Researcher: The target is a DUF4371 domain-containing protein from Polyphaga, possibly just one domain of it.

Target sequence: MSSDIESFLCNYLQTTHFSIQLDESTLPDNAALLLAYVRFIMNQEINEELLFARTLITDTKGESIFHVLKDYFIEKAIPLSNIISVATDGVPAMVGRYRGFISYLKQNVSGVLAIHCVIHR

Starting minibinder: SLKRLLQIFDAAIAAIRTASSEKEVDEIIKRFFEELKKDGIELSEEDKKEFREAFKNFFRKIKAQ

Backbone model:
């Protein structure tokens, strides 16, 4: 995503509510890549965009995934409280009761909805 | 399917943006679950509770702004 397009998107996300979808991917060098897509309403239409793609440098545990998301939101001045829902797969790093990404997210975003995707059975 | 669930979810969120009362939100939530059932998407009672709470929380958030 170019810098101008990302800046426009992030500025809009500062002032509206939106939903995100997280995907994980493995790069050719075995690095783990976190992909975040946003869904939002603009001009009375549902829009979907890739918000970021970032490597998971420390590990692929839920806490680390959450901190990558949080750091991005801080960098772009997007309130975490603007998130309506997060769609993830059902792997333990995402849905684990105490150390999953969703557990950390719910501790930081009041009333956020977690939608578990079972695409990766 | 997840895609269909998210489409129906997004439509409900859009409707809530124009709602003026919690009664209207309750009607929107009822239609949300009816649409899921029509498409064969079954949610547990725990999941339904989470969706209901999330829709109401969203309404209250946008009303407080």
């Amino acid at each position: 995503m170019s810098s101008d397009i990302e800046s426009f998107l992030c500025n809009y996300l500062q002032t509206t509510h939106f939903s995100i979808q997280l995907d994980e991917s493995t790069l050719p060098d075995n690095a783990a890549l976190l992909l975040a897509y946003v869904r939002f309403i603009m001009n009375q239409e549902i829009n979907e965009e890739l918000l970021f793609a970032r490597t998971l440098i420390t590990d692929t545990k839920g806490e680390s995934i959450f901190h990558v998301l949080k750091d991005y939101f801080i960098e772009k001045a997007i309130p975490l409280s603007n998130i309506i829902s997060v769609a993830t797969d059902g792997v333990p790093a995402m849905v684990g009761r105490y150390r999953g990404f969703i557990s950390y997210l719910k501790q930081n975003v009041s009333g956020v909805l977690a939608i578990h995707c079972v695409i990766h059975r | 399917s997840l895609k269909r669930l998210l489409q129906i979810f997004d439509a409900a969120i859009a409707a809530i943006r124009t709602a003026s009362s919690e009664k209207e939100v309750d009607e929107i939530i009822k239609r949300f679950f009816e649409e899921l059932k029509k498409d064969g998407i079954e949610l547990s009672e725990e999941d339904k509770k989470e969706f209901r709470e999330a829709f109401k929380n969203f309404f209250r958030k946008i009303k407080a702004q």

Modeller: All structures and outcomes here are computed by a structural model, so they are plausible but have not been measured.

Researcher: What does the binder mutation K61H do?

Modeller: It ranks far worse than the start. In helix 3, K61 hydrogen-bonds to the backbone of target S81 and S110, whereas histidine makes no steady contact. It probably lacks the reach of lysine's long, flexible chain.

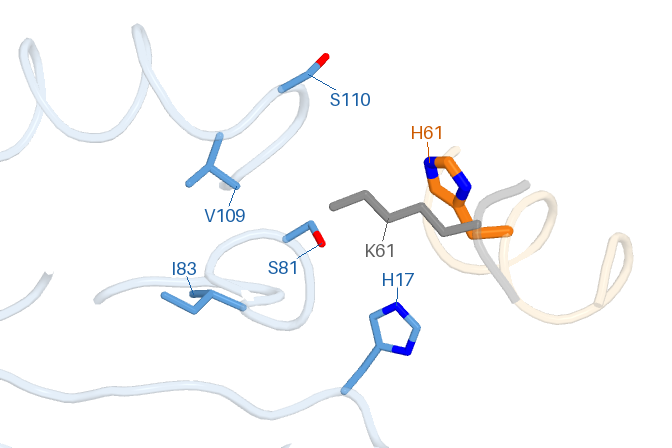
K61H near target S81 and S110, with the old side chain gray, the new one orange and target residues blue. Each close-up shows one of several predicted models, with close polar atoms joined by dashes; only those that persist from model to model count as bonds in the text.

Researcher: How about L5P with D10G, both in helix 1?

Modeller: The pair is predicted to bind far worse, and the model cannot place it confidently. Binder L5 only grazes target I115, but D10 forms a salt bridge with target R39 and rests against I46. Glycine can do neither, and both new residues tend to destabilize helices, so either could be responsible.

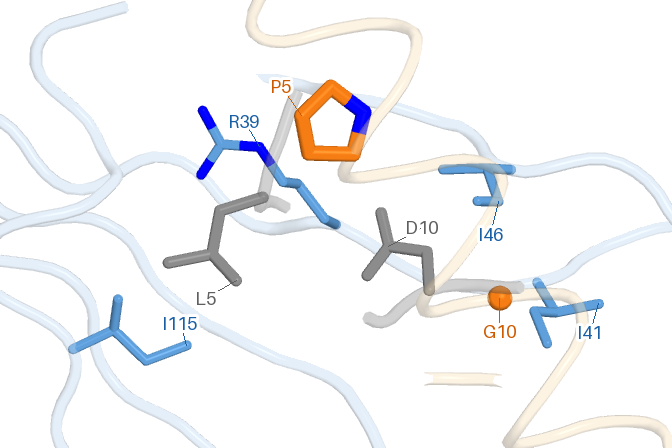
L5P and D10G with target R39, I46 and I115.

Researcher: And L6K, in the same helix?

Modeller: It is far inferior by the score, with no reliable binding position. The leucine lies against target R39 and I115. Lysine would put a positive charge beside an arginine and a hydrophobic side chain, probably suiting neither.

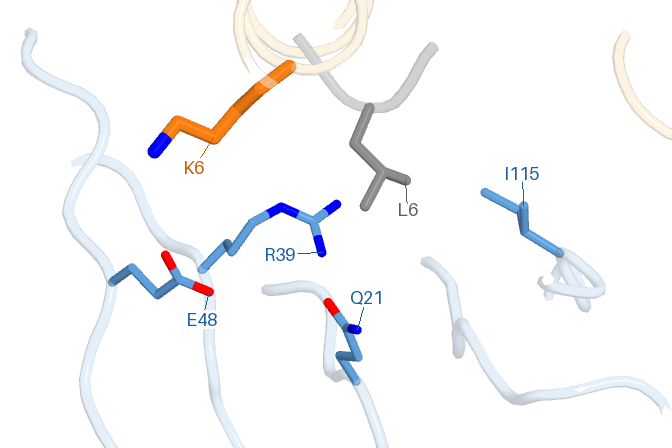
L6K laid onto the earlier design's pose, with target R39 and I115.

Researcher: What comes of N57H, in helix 3?

Modeller: This candidate ranks better and becomes the running best. The asparagine touches only G111, in a target loop. Histidine keeps that contact, leans on target S110 and hydrogen-bonds to its backbone, so the larger polar ring seems to cover more of the loop.

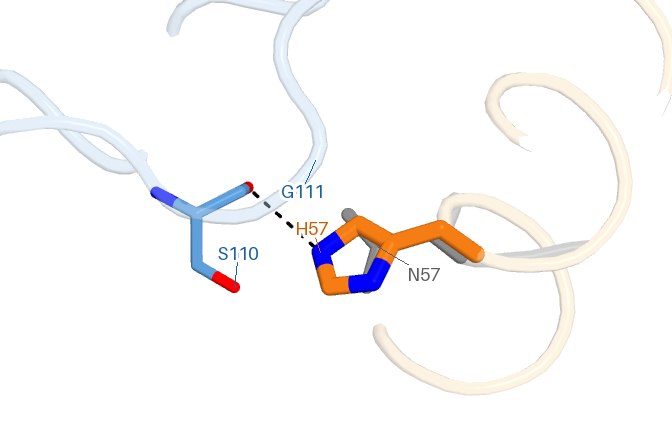
N57H beside target S110 and G111.

Researcher: With H57 in place, what does E42V do?

Modeller: It ranks about level, and the running best stands. The glutamate, in a binder loop, touches target H120. Valine loses that contact, which apparently contributes little.

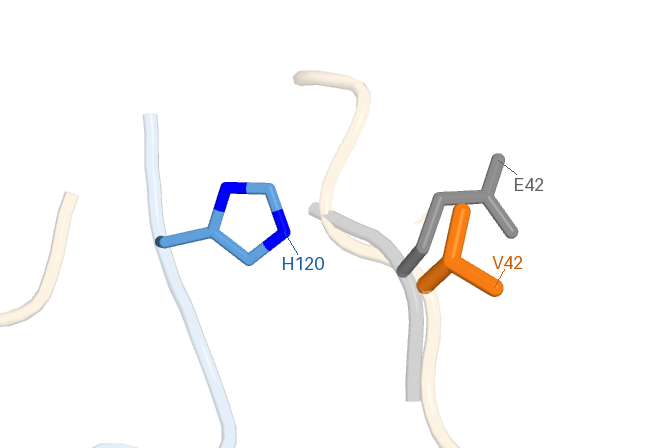
E42V beside target H120.

Researcher: What about Q7K, in helix 1?

Modeller: Predicted binding is essentially unchanged, so glutamine stays. Neither residue touches the target steadily, which probably explains why the added charge is tolerated.

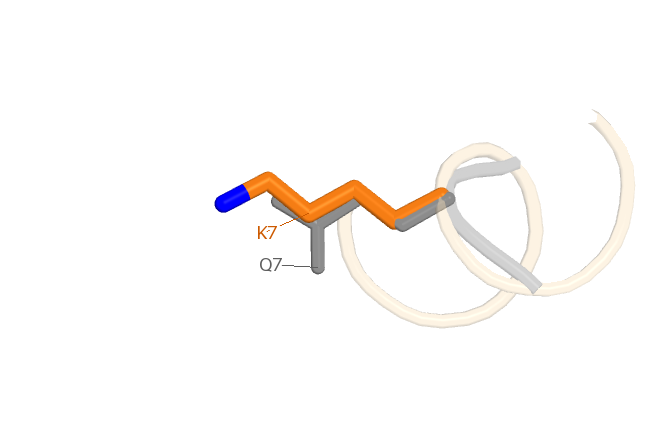
Q7K, with no target residue close enough to be drawn.

Researcher: How do L2V and F9L fare together in that helix?

Modeller: They rank far worse than the running best. Binder L2 brushes target Q21, I115 and I119, and valine loses those light contacts. Binder F9 spans target I84, S85, L113 and I115, while leucine reaches only I115. Binder L5 and F55 gain contacts, but H57 loses its hydrogen bond. The missing ring is a likely cause, though this candidate cannot separate the mutations.

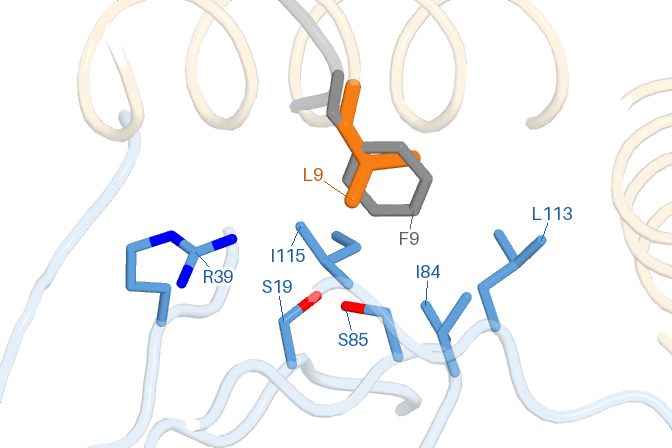
F9L with target I84, S85, L113 and I115.

Researcher: What happens with I41T, in the binder's loop?

Modeller: It is inferior by the score. Binder I41 sits against target I119, and the smaller, more polar threonine makes no steady contact. That hydrophobic pairing appears useful.

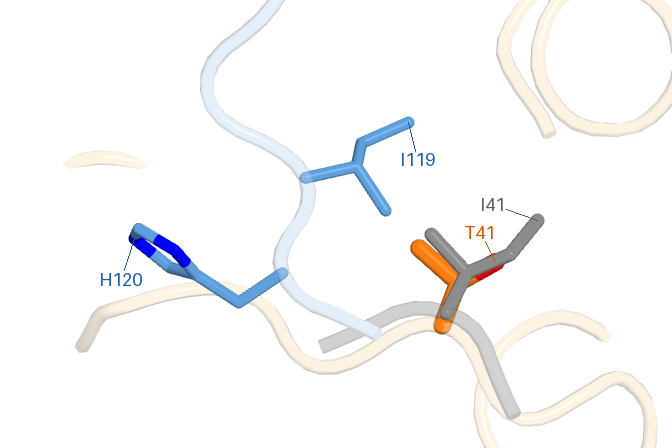
I41T near target I119 and H120.

Researcher: And L2I?

Modeller: The ranking hardly moves, so leucine stays. Isoleucine keeps only a faint contact with target I115, which binder L5 now also lies against. The exact shape at position 2 seems to matter little.

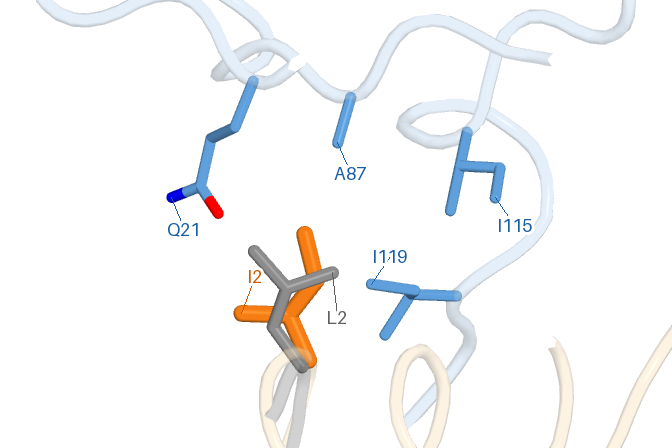
L2I with target Q21, I115 and I119.

Researcher: What does F51Y do in helix 3?

Modeller: It is predicted to bind better and joins H57 in the running best. Phenylalanine touches target L113 and I115. Tyrosine keeps L113, while binder L5 settles against I115 and H57 loses its contacts with target S110. No hydrogen bond to the target appears for the new hydroxyl, and the contacts leave the gain unexplained.

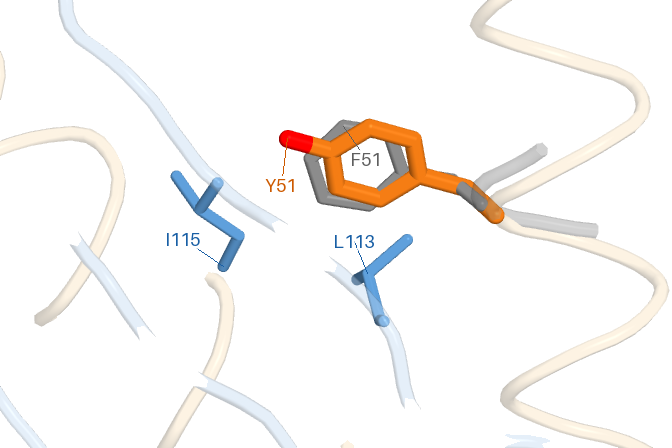
F51Y beside target L113 and I115.

Researcher: How does F9L do alone on that design?

Modeller: Far worse in the ranking. Leucine again keeps target I115 but loses I84, S85 and L113. Binder L6 also slips off I115, and E50 off L113. This mutation is enough for a large drop, suggesting that a broad ring fills this patch better.

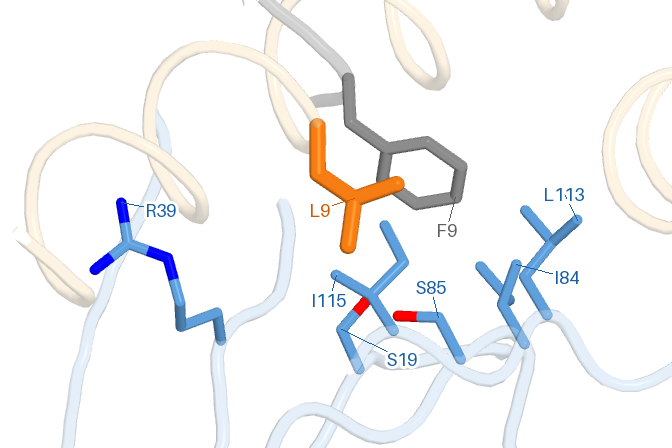
F9L with target I84, S85, L113 and I115.

Researcher: What about A14D, further along helix 1?

Modeller: The two are about equal by the score, so alanine remains. Both residues just skim target I41, although binder R17 loses its contact with that residue. Position 14 seems peripheral enough to accept a charge.

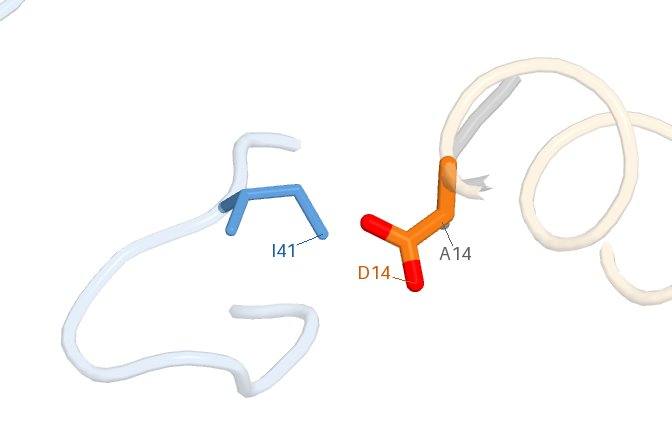
A14D beside target I41.

Researcher: And L5F, in the same helix?

Modeller: Predicted binding is far worse. Leucine and phenylalanine both lie against target I115, and binder H57 even regains contact with target S110. The contacts do not account for the drop, though the ring's bulk may be awkward here.

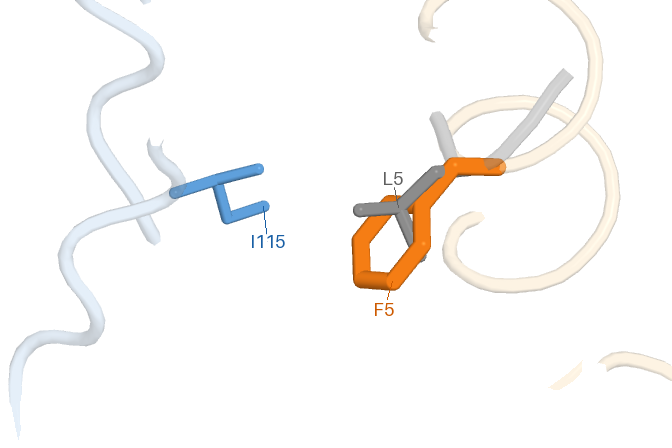
L5F beside target I115.

Researcher: What comes of F9V combined with F58T?

Modeller: This candidate ranks worse. Valine keeps only target I115 from F9's patch, and in helix 3, threonine keeps target I84 but loses H17. Binder F55 picks up target L113 as E50 leaves it, and H57 hydrogen-bonds to target S110. Removing two rings probably costs packing, yet the drop is milder than with F9L alone, so side-chain size cannot be the whole explanation.

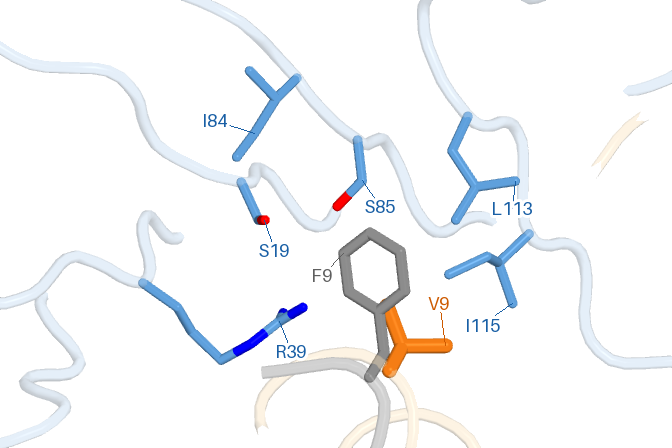
F9V with target I84, S85, L113 and I115.

Researcher: How does L6S fare?

Modeller: It is far inferior by the score, and its placement on the target is uncertain. In the running best, binder L6 nestles against target R39, A87 and I115. Both small, polar serine and charged lysine fare badly, which suggests a need for hydrophobic bulk.

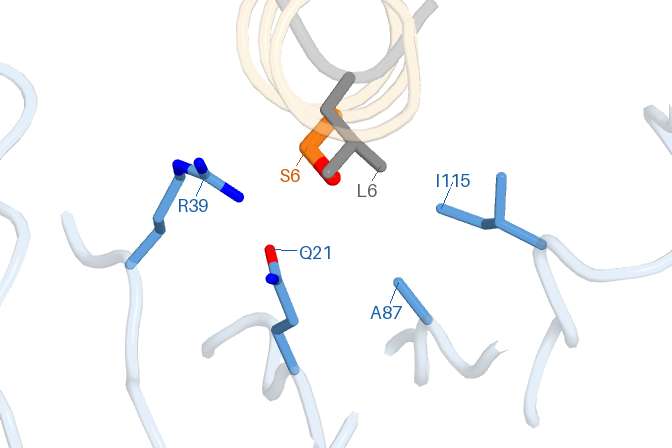
L6S with target R39, A87 and I115.

Researcher: What about E50P with Q65L?

Modeller: Together they are predicted to bind far worse, and no dependable pose emerges. Binder E50, in helix 3, forms a salt bridge with target K106 and touches L113, while Q65, at the binder's tip, only grazes target H17. Proline removes the charge and may distort the helix, making it the likelier cause, but neither mutation is tested alone.

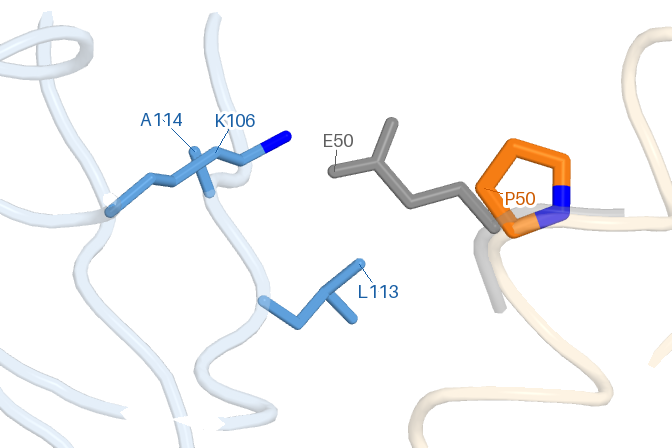
E50P laid onto the earlier design's pose, with target K106 and L113.

Researcher: And L5Y with F9Y?

Modeller: The pair ranks worse than the running best. Binder Y5 keeps target I115 and adds V118, while Y9 holds target S85, L113 and I115 but loses I84. Given L5F, a ring at position 5 is suspect, although the effects cannot be separated here.

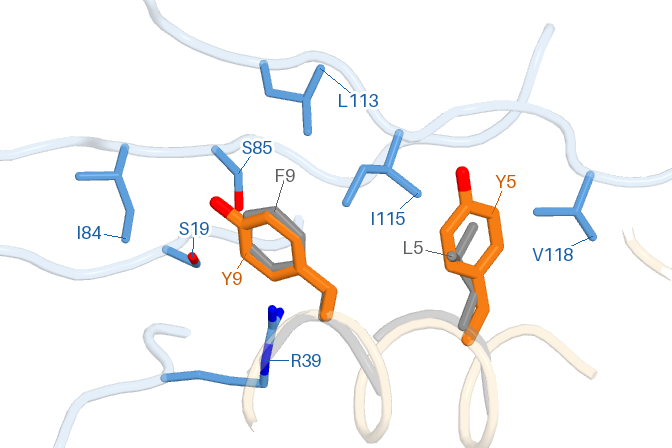
L5Y and F9Y with target I84, S85, L113, I115 and V118.

Researcher: What do D10Y and I62S do?

Modeller: They rank far worse, leaving the model unsure where the binder sits. Tyrosine cannot reproduce D10's salt bridge with target R39. Binder I62, in helix 3, has only a glancing contact with target H17, though it could support the fold. The lost salt bridge is a plausible cause, but D10 is never changed alone.

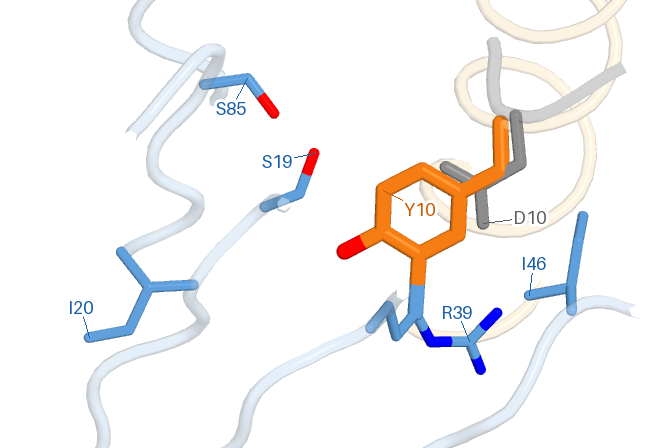
D10Y with target R39 and I46.

Researcher: How about F9Y with A14V?

Modeller: This candidate is superior by the score and becomes the running best. Binder Y9 again covers target S85, L113 and I115 without I84. Where alanine skims target I41, valine presses against both I41 and I46, while binder R17 loses its hydrogen bond to the backbone of target H17. The added hydrophobic contact may help, but neither mutation can take the credit alone.

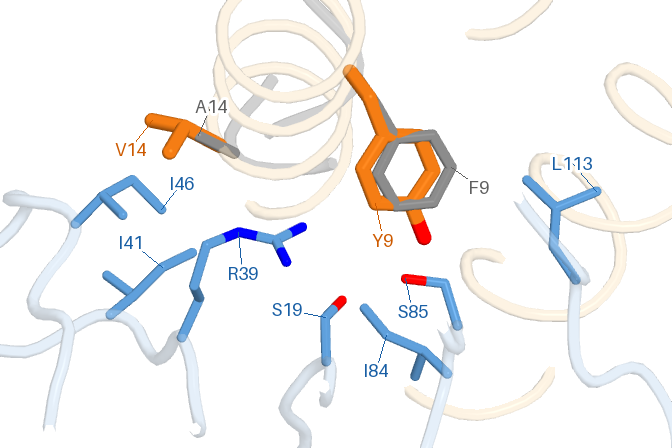
F9Y and A14V with target I41, I46, S85 and L113.

Researcher: Which design is best overall?

Modeller: That one, carrying F9Y, A14V, F51Y and N57H. It ranks far better than the start, and its interface is predicted with confidence.

Final sequence: SLKRLLQIYDAAIVAIRTASSEKEVDEIIKRFFEELKKDGIELSEEDKKEYREAFKHFFRKIKAQ

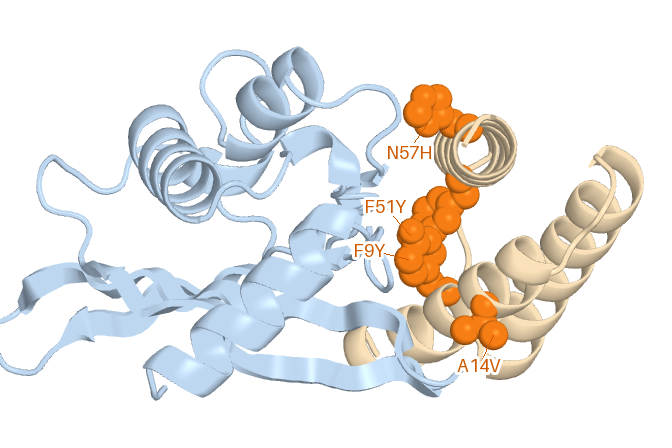
The final complex, with the target pale blue, the binder pale orange and side chains that differ from the start as orange spheres.

Researcher: So what does this target want from a binder?

Modeller: The predictions favor hydrophobic packing by helices 1 and 3 across the target's strands. That means leucines at binder positions 5 and 6 against target I115, and an aromatic ring at 9 over target S85, L113 and I115. Tyrosine at 51 also covers that last pair. The best design has binder I13 and F58 against target I84, and V14 against target I41 and I46. Isoleucine is preferred to threonine at binder position 41.

Around this packing, the predictions favor a long lysine at 61 reaching the backbone of target S81, and histidine at 57 over target G111. Binder D10 and E50 pair with target R39 and K106, and both acids look worth keeping, though that evidence comes from double mutations.

Binder positions 2, 7 and 42 tolerate the single changes tried. The predictions argue against polar or charged residues at 6, aliphatic residues at 9, rings at 5, histidine at 61 and, less certainly, proline or glycine within the binding helices.